# Fitting a nanobody to ribosomal protein bS6

A tryptophan lies on the β-sheet of small ribosomal subunit protein bS6 from Acidobacteriota, offering a binder both a broad ring and a hydrogen-bonding nitrogen. Here a nanobody (VHH) is varied against that surface. Nothing was measured in the laboratory: all structures and outcomes are computed predictions.

Target sequence: MRLYDIVALVTPDLNDEDAQKVASEYRKILSDGGAEIVKDETWGRRRLAFPILRKREAYYHYFQVSAEPAAIAETERRMKLSDQVLRHLAVRADLELKRAAKSAVRQREKAAKRPPRPPAPMAPTVPPPSAEASAPAEKGEPS

Starting nanobody: EVQLVESGGGLVQAGGSLRLSCVASGITLSSNILAWYRQPPGNERDWVATIIVSIPEYADSVKGRFTVSRDNAKNTLYLQMNSLEPEDTATYYCWDNDREIWGQGTLVTVSS

Predicted starting complex, target first:
């Protein structure tokens, strides 16, 4: 069994109760496939932090599970067939932690071997106000 | 008031690498959804990468060259940028989606 992080983005067209029902259905699919639920968190309706098909919001639901790859594959297959799940994301959580640790070690080693870097250019002055402050409302970014 | 502070920008030649950092001032960076955006000179702010807990997502233009990561022990979000191209020239901003706040920006200039 391996540790996985799974995020499901459920259509904002549902109300809170129906979005929770969708998440509960996937929790059951995971459990029936032999997964051990380590975390099960509803993050609620939030702005999208990356573009998906012109949607501005989604319901976020997070699972962390210990499972065989087959249970993850079946869960993702069902999410792909659902018209209520806009996006599903799954990664092996142990691999992502290992990649982050390996990258940090490489950066430390590179810094130790390099001659001093030239001074950085001056940072620009305070950036323009966020899109919320002045820009047209329909930029299509989250903010 | 919480502020995000980016650092690590600078001038680099095409093909080079830079590592950007983002630290939240006065708080622990505990948000579940964090992102990097960039604003090229004279253009609008474009999405670059997002990390959801441990799950990275990338814009097509940076996939394979950039890596987003976080180090909770150092309270820091990172963007490792490799194989930099002149088109990557922009001010890079950290975005905390949970708190809906932007950082100040750090300038990256890639010369040919």

Numbering runs sequentially along each chain, with no antibody scheme. The tryptophan is the target's Trp43, initially contacted by binder Asn32 and Ile33 in CDR1 and by Ile52 and Val53 in CDR2. Each variant is made from, and compared with, the best design so far, called the template.

## CDR2 on the hydrophobic face

I52P comes out far behind in the prediction. The binder's Ile52 rests against target Val7, Trp43 and Phe50, whereas the proline variant has no reliable pose. Proline shortens the side chain and constrains the backbone, and either change could unsettle this loop.

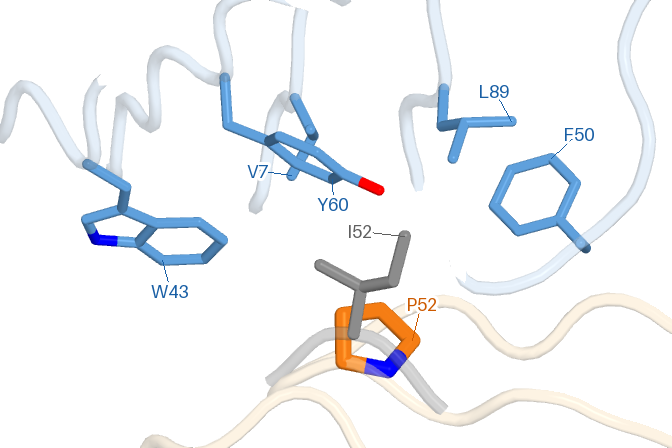
I52P overlaid on the earlier pose near target Val7, Trp43 and Phe50, with the old side chain gray, the new one orange and target residues blue. Dashes in these pictures mark polar contacts in a single prediction; the text follows the consensus of the predictions, so the two can differ.

V53W also falls behind, though by less. Binder Val53 sits against target Trp43 and Tyr62, and with tryptophan there the complex cannot be modelled with confidence. A large indole may not fit where a small branched group does.

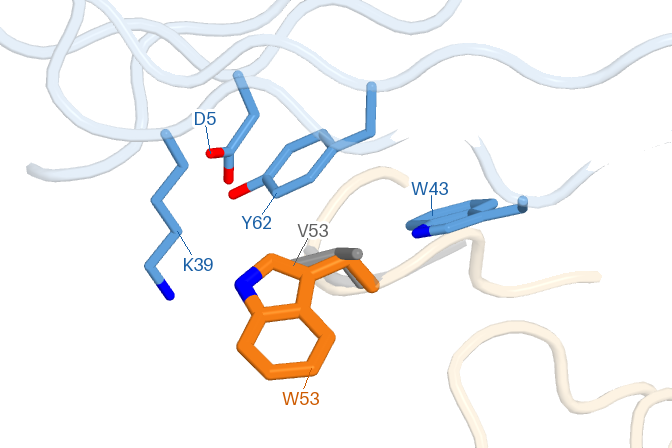
V53W overlaid on the earlier pose, with target Trp43 and Tyr62.

With E57L, the prediction puts the variant ahead, and it becomes the template. Binder Glu57 lies against target Phe50 and Leu89 and forms a salt bridge with Arg87. Leucine gives up the bridge but keeps both hydrophobic neighbours as the pose shifts. A nonpolar side chain seems to suit this patch well enough to outweigh the lost charge pair.

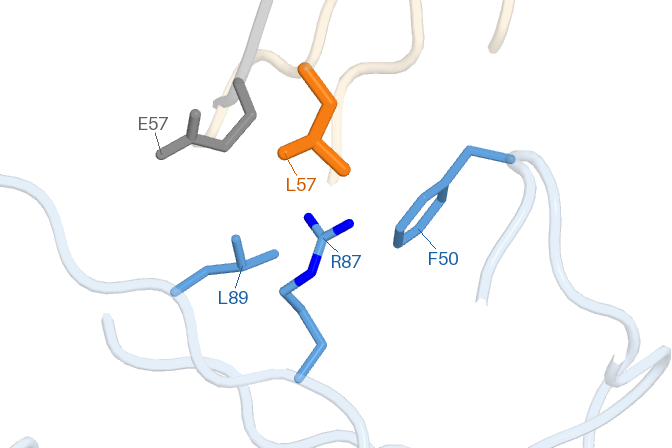
E57L beside target Phe50, Arg87 and Leu89.

## The loops around Trp43

L29K+N32H, both in CDR1, comes out ahead and is carried forward. Binder position 29 has no lasting target contact as either leucine or lysine. At 32, asparagine simply rests on target Trp43, while histidine, in a shifted pose, also hydrogen bonds to it. That bond is a plausible source of the gain, although the swaps are not tested separately.

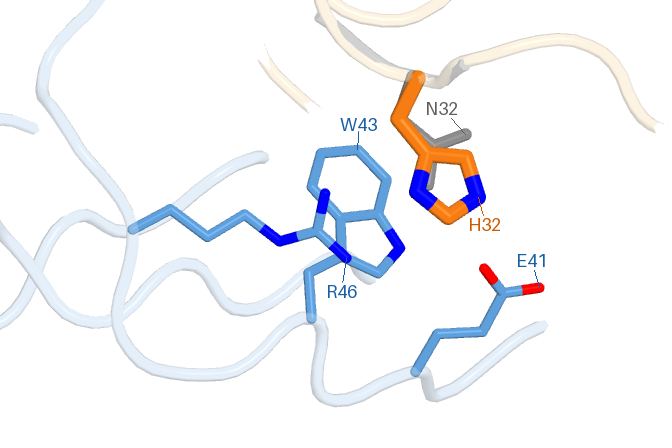
N32H near target Glu41, Trp43 and Arg46, with the old binder overlaid on the new pose.

The CDR2 pair I52Y+I55F lands far behind the template. Binder Ile52 contacts target Val7, Trp43 and Phe50, and Ile55 contacts Val7, Leu89 and Val91. With two aromatic rings in their place, no dependable pose emerges. Crowding is a reasonable guess, but it cannot be pinned on either ring.

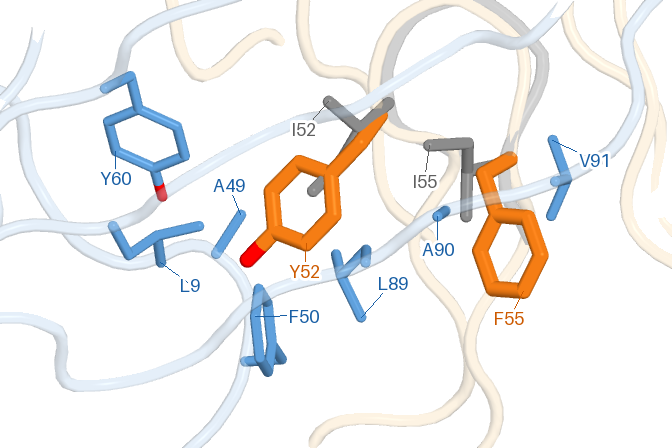
I52Y+I55F overlaid on the earlier pose, with target Phe50, Tyr60, Leu89 and Val91.

For I55M+E100R, the prediction is again far behind. Binder Ile55 normally nestles among target Val7, Leu89 and Val91, while Glu100 in CDR3 only grazes Arg47 and Glu141. The variant's placement is uncertain. Flexible methionine may fill the patch less snugly, or the new arginine may be unwelcome near target Arg47.

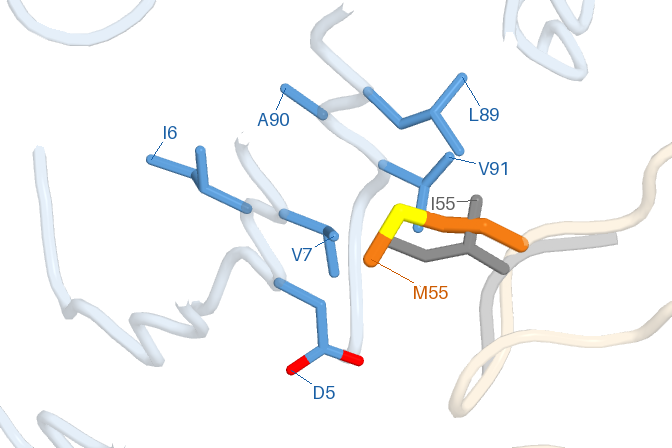
I55M with target Val7, Leu89 and Val91.

K29F+H32L comes out behind. Binder position 29 still makes no steady contact, and Leu32 touches target Trp43 without histidine's hydrogen bond. This fits a useful role for the bond, though the paired swap and a different pose cloud the comparison.

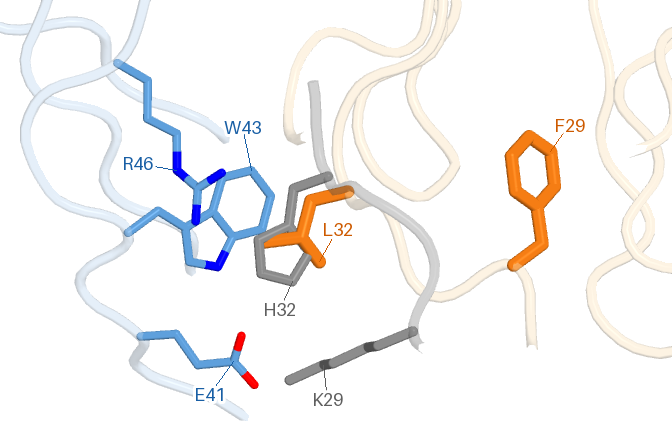
K29F+H32L near target Glu41, Trp43 and Arg46.

## The CDR2 turn and its neighbours

P56T moves ahead in the prediction and joins the template. Neither proline nor threonine at this binder position holds a steady target contact, so contacts do not explain the gain. The pose shifts, perhaps because a freer backbone lets neighbouring residues settle.

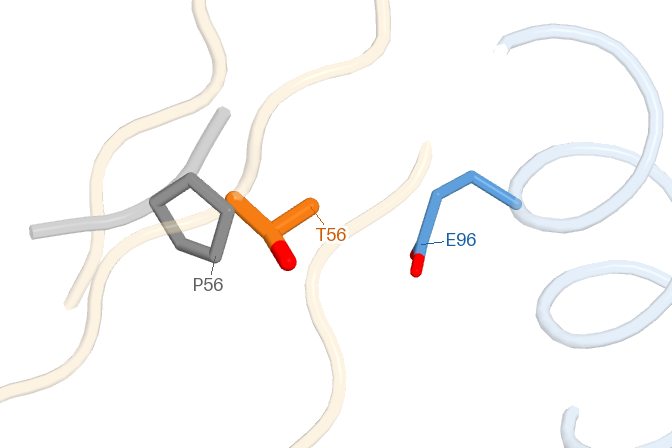
P56T with target Glu96.

S54V finishes far behind. Binder Ser54 hydrogen bonds to target Asp5, whereas valine merely leans on it, and the nanobody adopts a different pose. Covering a carboxylate with a group that cannot donate a hydrogen bond is probably costly.

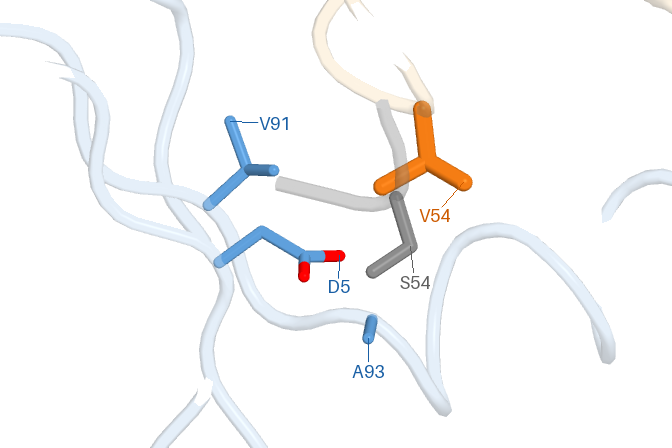
S54V with target Asp5, Val91 and Ala93.

The prediction places I33L+E100W far behind too. In the template, binder Ile33 lies against target Trp43 and Tyr60, and Glu100 just brushes Arg47. The variant yields no trustworthy pose. Leucine's different branching could spoil the aromatic contacts, or the added tryptophan could disturb CDR3.

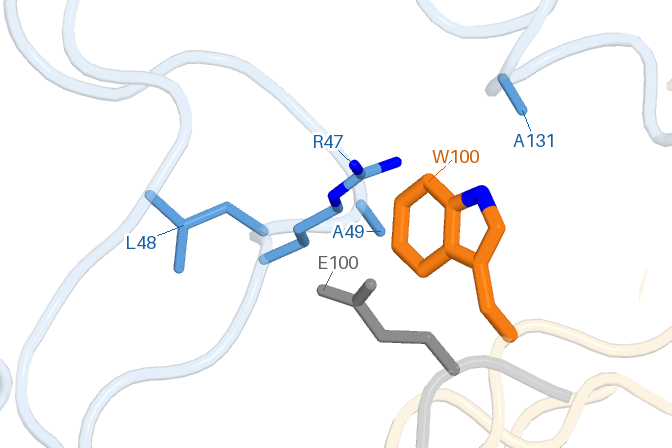
E100W near target Arg47, Leu48 and Ala49.

H32P comes out behind the template. Proline still touches target Trp43 in a shifted pose, but the hydrogen bond is gone. This single swap supports histidine at binder position 32, and together with the leucine variant it suggests that nonpolar contact alone is less favorable here. Proline's backbone constraint may also contribute.

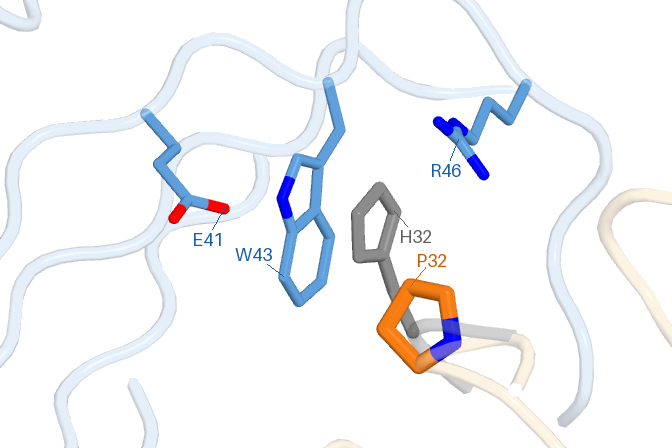
H32P beside target Glu41, Trp43 and Arg46.

## CDR3 at the arginine pair

D98K+E100D trails in the prediction. Binder Asp98 forms a salt bridge with target Arg46, while lysine only lies alongside it, bringing like charges together. Position 100 trades a faint touch on target Arg47 for one on Pro136.

As the pose shifts, binder Trp95 gains contact with target Ala49 and Asn97 gains a hydrogen bond to Arg46. Binder Thr50, however, stops packing against target Phe50, and Asn97 against Ala49. The lost salt bridge is a likely cause of the setback, though it is not isolated.

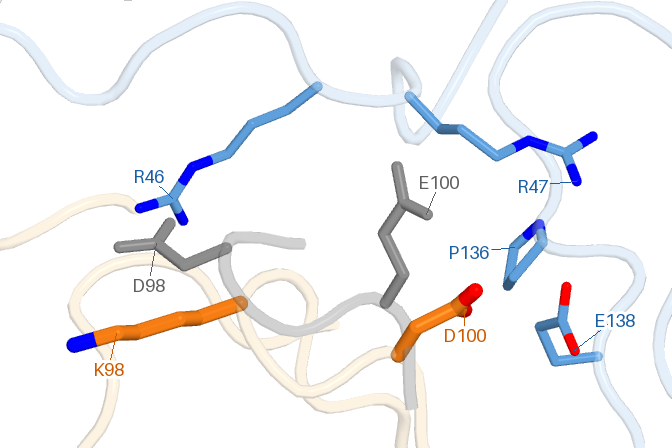
D98K+E100D with target Arg46, Arg47 and Pro136.

W95L comes out about level, so the template keeps its tryptophan. Binder Trp95 only skims target Arg47, and leucine has no steady contact in the shifted pose. The large ring appears to contribute little in this template.

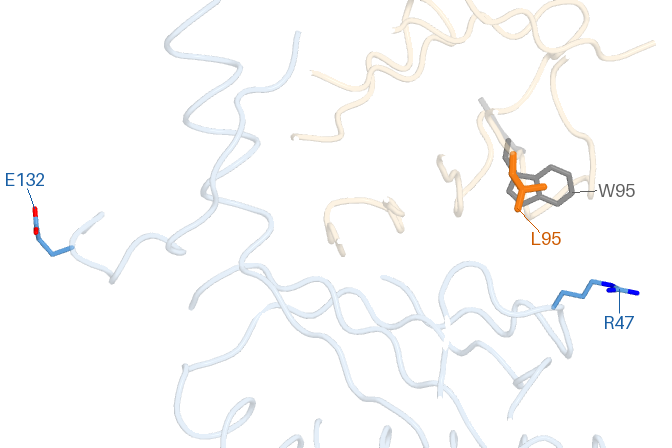
W95L near target Arg47 and Glu132.

## CDR2 opposite Asp5

S54F drops far behind in the prediction. The hydrogen bond from binder Ser54 to target Asp5 disappears, the pose shifts, and phenylalanine makes only glancing contact with target Tyr60. Like valine, it offers the carboxylate no polar partner.

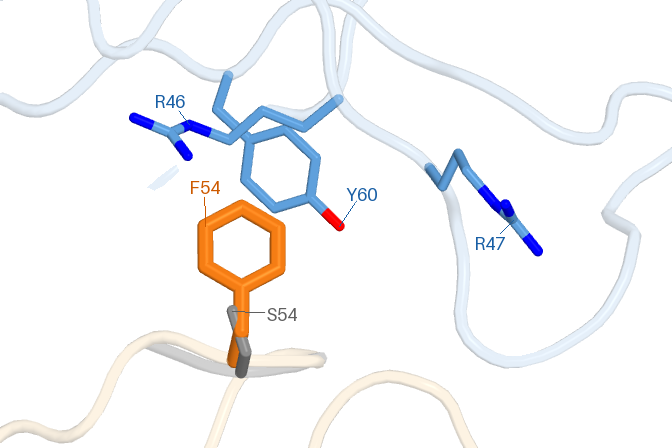
S54F with target Arg46, Arg47 and Tyr60, the old binder overlaid on the new pose.

S54R+L57I comes out ahead and becomes the template. Binder Arg54 replaces serine's hydrogen bond with a salt bridge to target Asp5 and also reaches Ala93, Glu96 and Leu97 on a helix. Ile57 keeps leucine's contacts with target Phe50 and Leu89, while binder Ile52 loses Phe50 as the pose shifts.

Arginine's new contacts make it the likelier contributor, although neither swap is tested alone. Across the variants at position 54, the ability to pair with Asp5 seems to matter more than size.

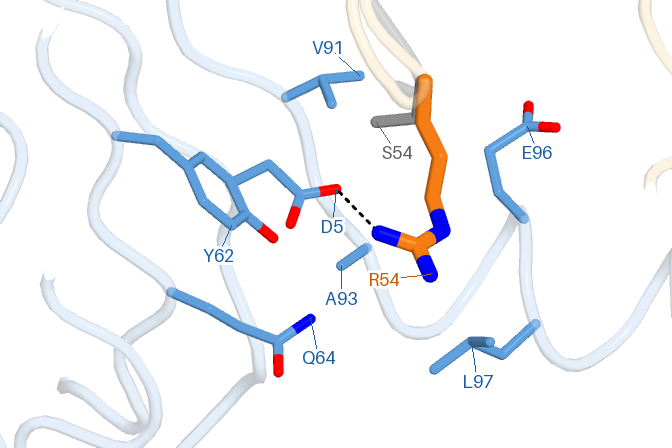
S54R with target Asp5, Ala93, Glu96 and Leu97, the old binder overlaid on the new pose.

## What the target asks of a binder

The best design overall carries L29K+N32H+S54R+P56T+E57I. It comes out far ahead of the starting nanobody in the prediction, with a confidently modelled interface.

Best design: EVQLVESGGGLVQAGGSLRLSCVASGITKSSHILAWYRQPPGNERDWVATIIVRITIYADSVKGRFTVSRDNAKNTLYLQMNSLEPEDTATYYCWDNDREIWGQGTLVTVSS

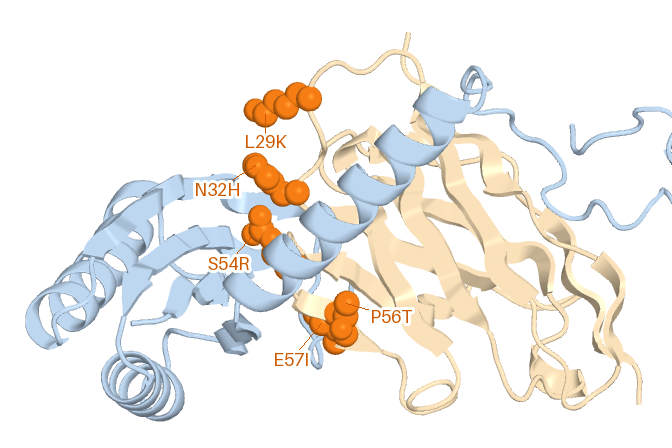
The whole final complex, with the target pale blue, the binder pale orange and side chains that differ from the start shown as orange spheres.

The predictions favor compact, branched hydrophobic side chains across the target's sheet. Binder Ile33, Ile52 and Val53 gather around target Trp43, and Ile55 covers Val7, Leu89 and Val91. Leucine or isoleucine at binder position 57 suits target Phe50 and Leu89.

Around this core, they favor matched polar partners: binder His32 for target Trp43, Arg54 for Asp5, and Asp98 for Arg46. Threonine is preferred to proline at 56, despite making no steady contact. Binder Trp47, Thr50 and Asn97 hydrogen bond to the target backbone at Ala49 and Arg47, but are never varied, so their importance is untested.

The predictions argue against proline at binder positions 32 and 52, tryptophan at 53, and nonpolar residues facing target Asp5. With less certainty, because the swaps come in pairs, they also discourage aromatic rings at 52 and 55 and a positive charge facing target Arg46.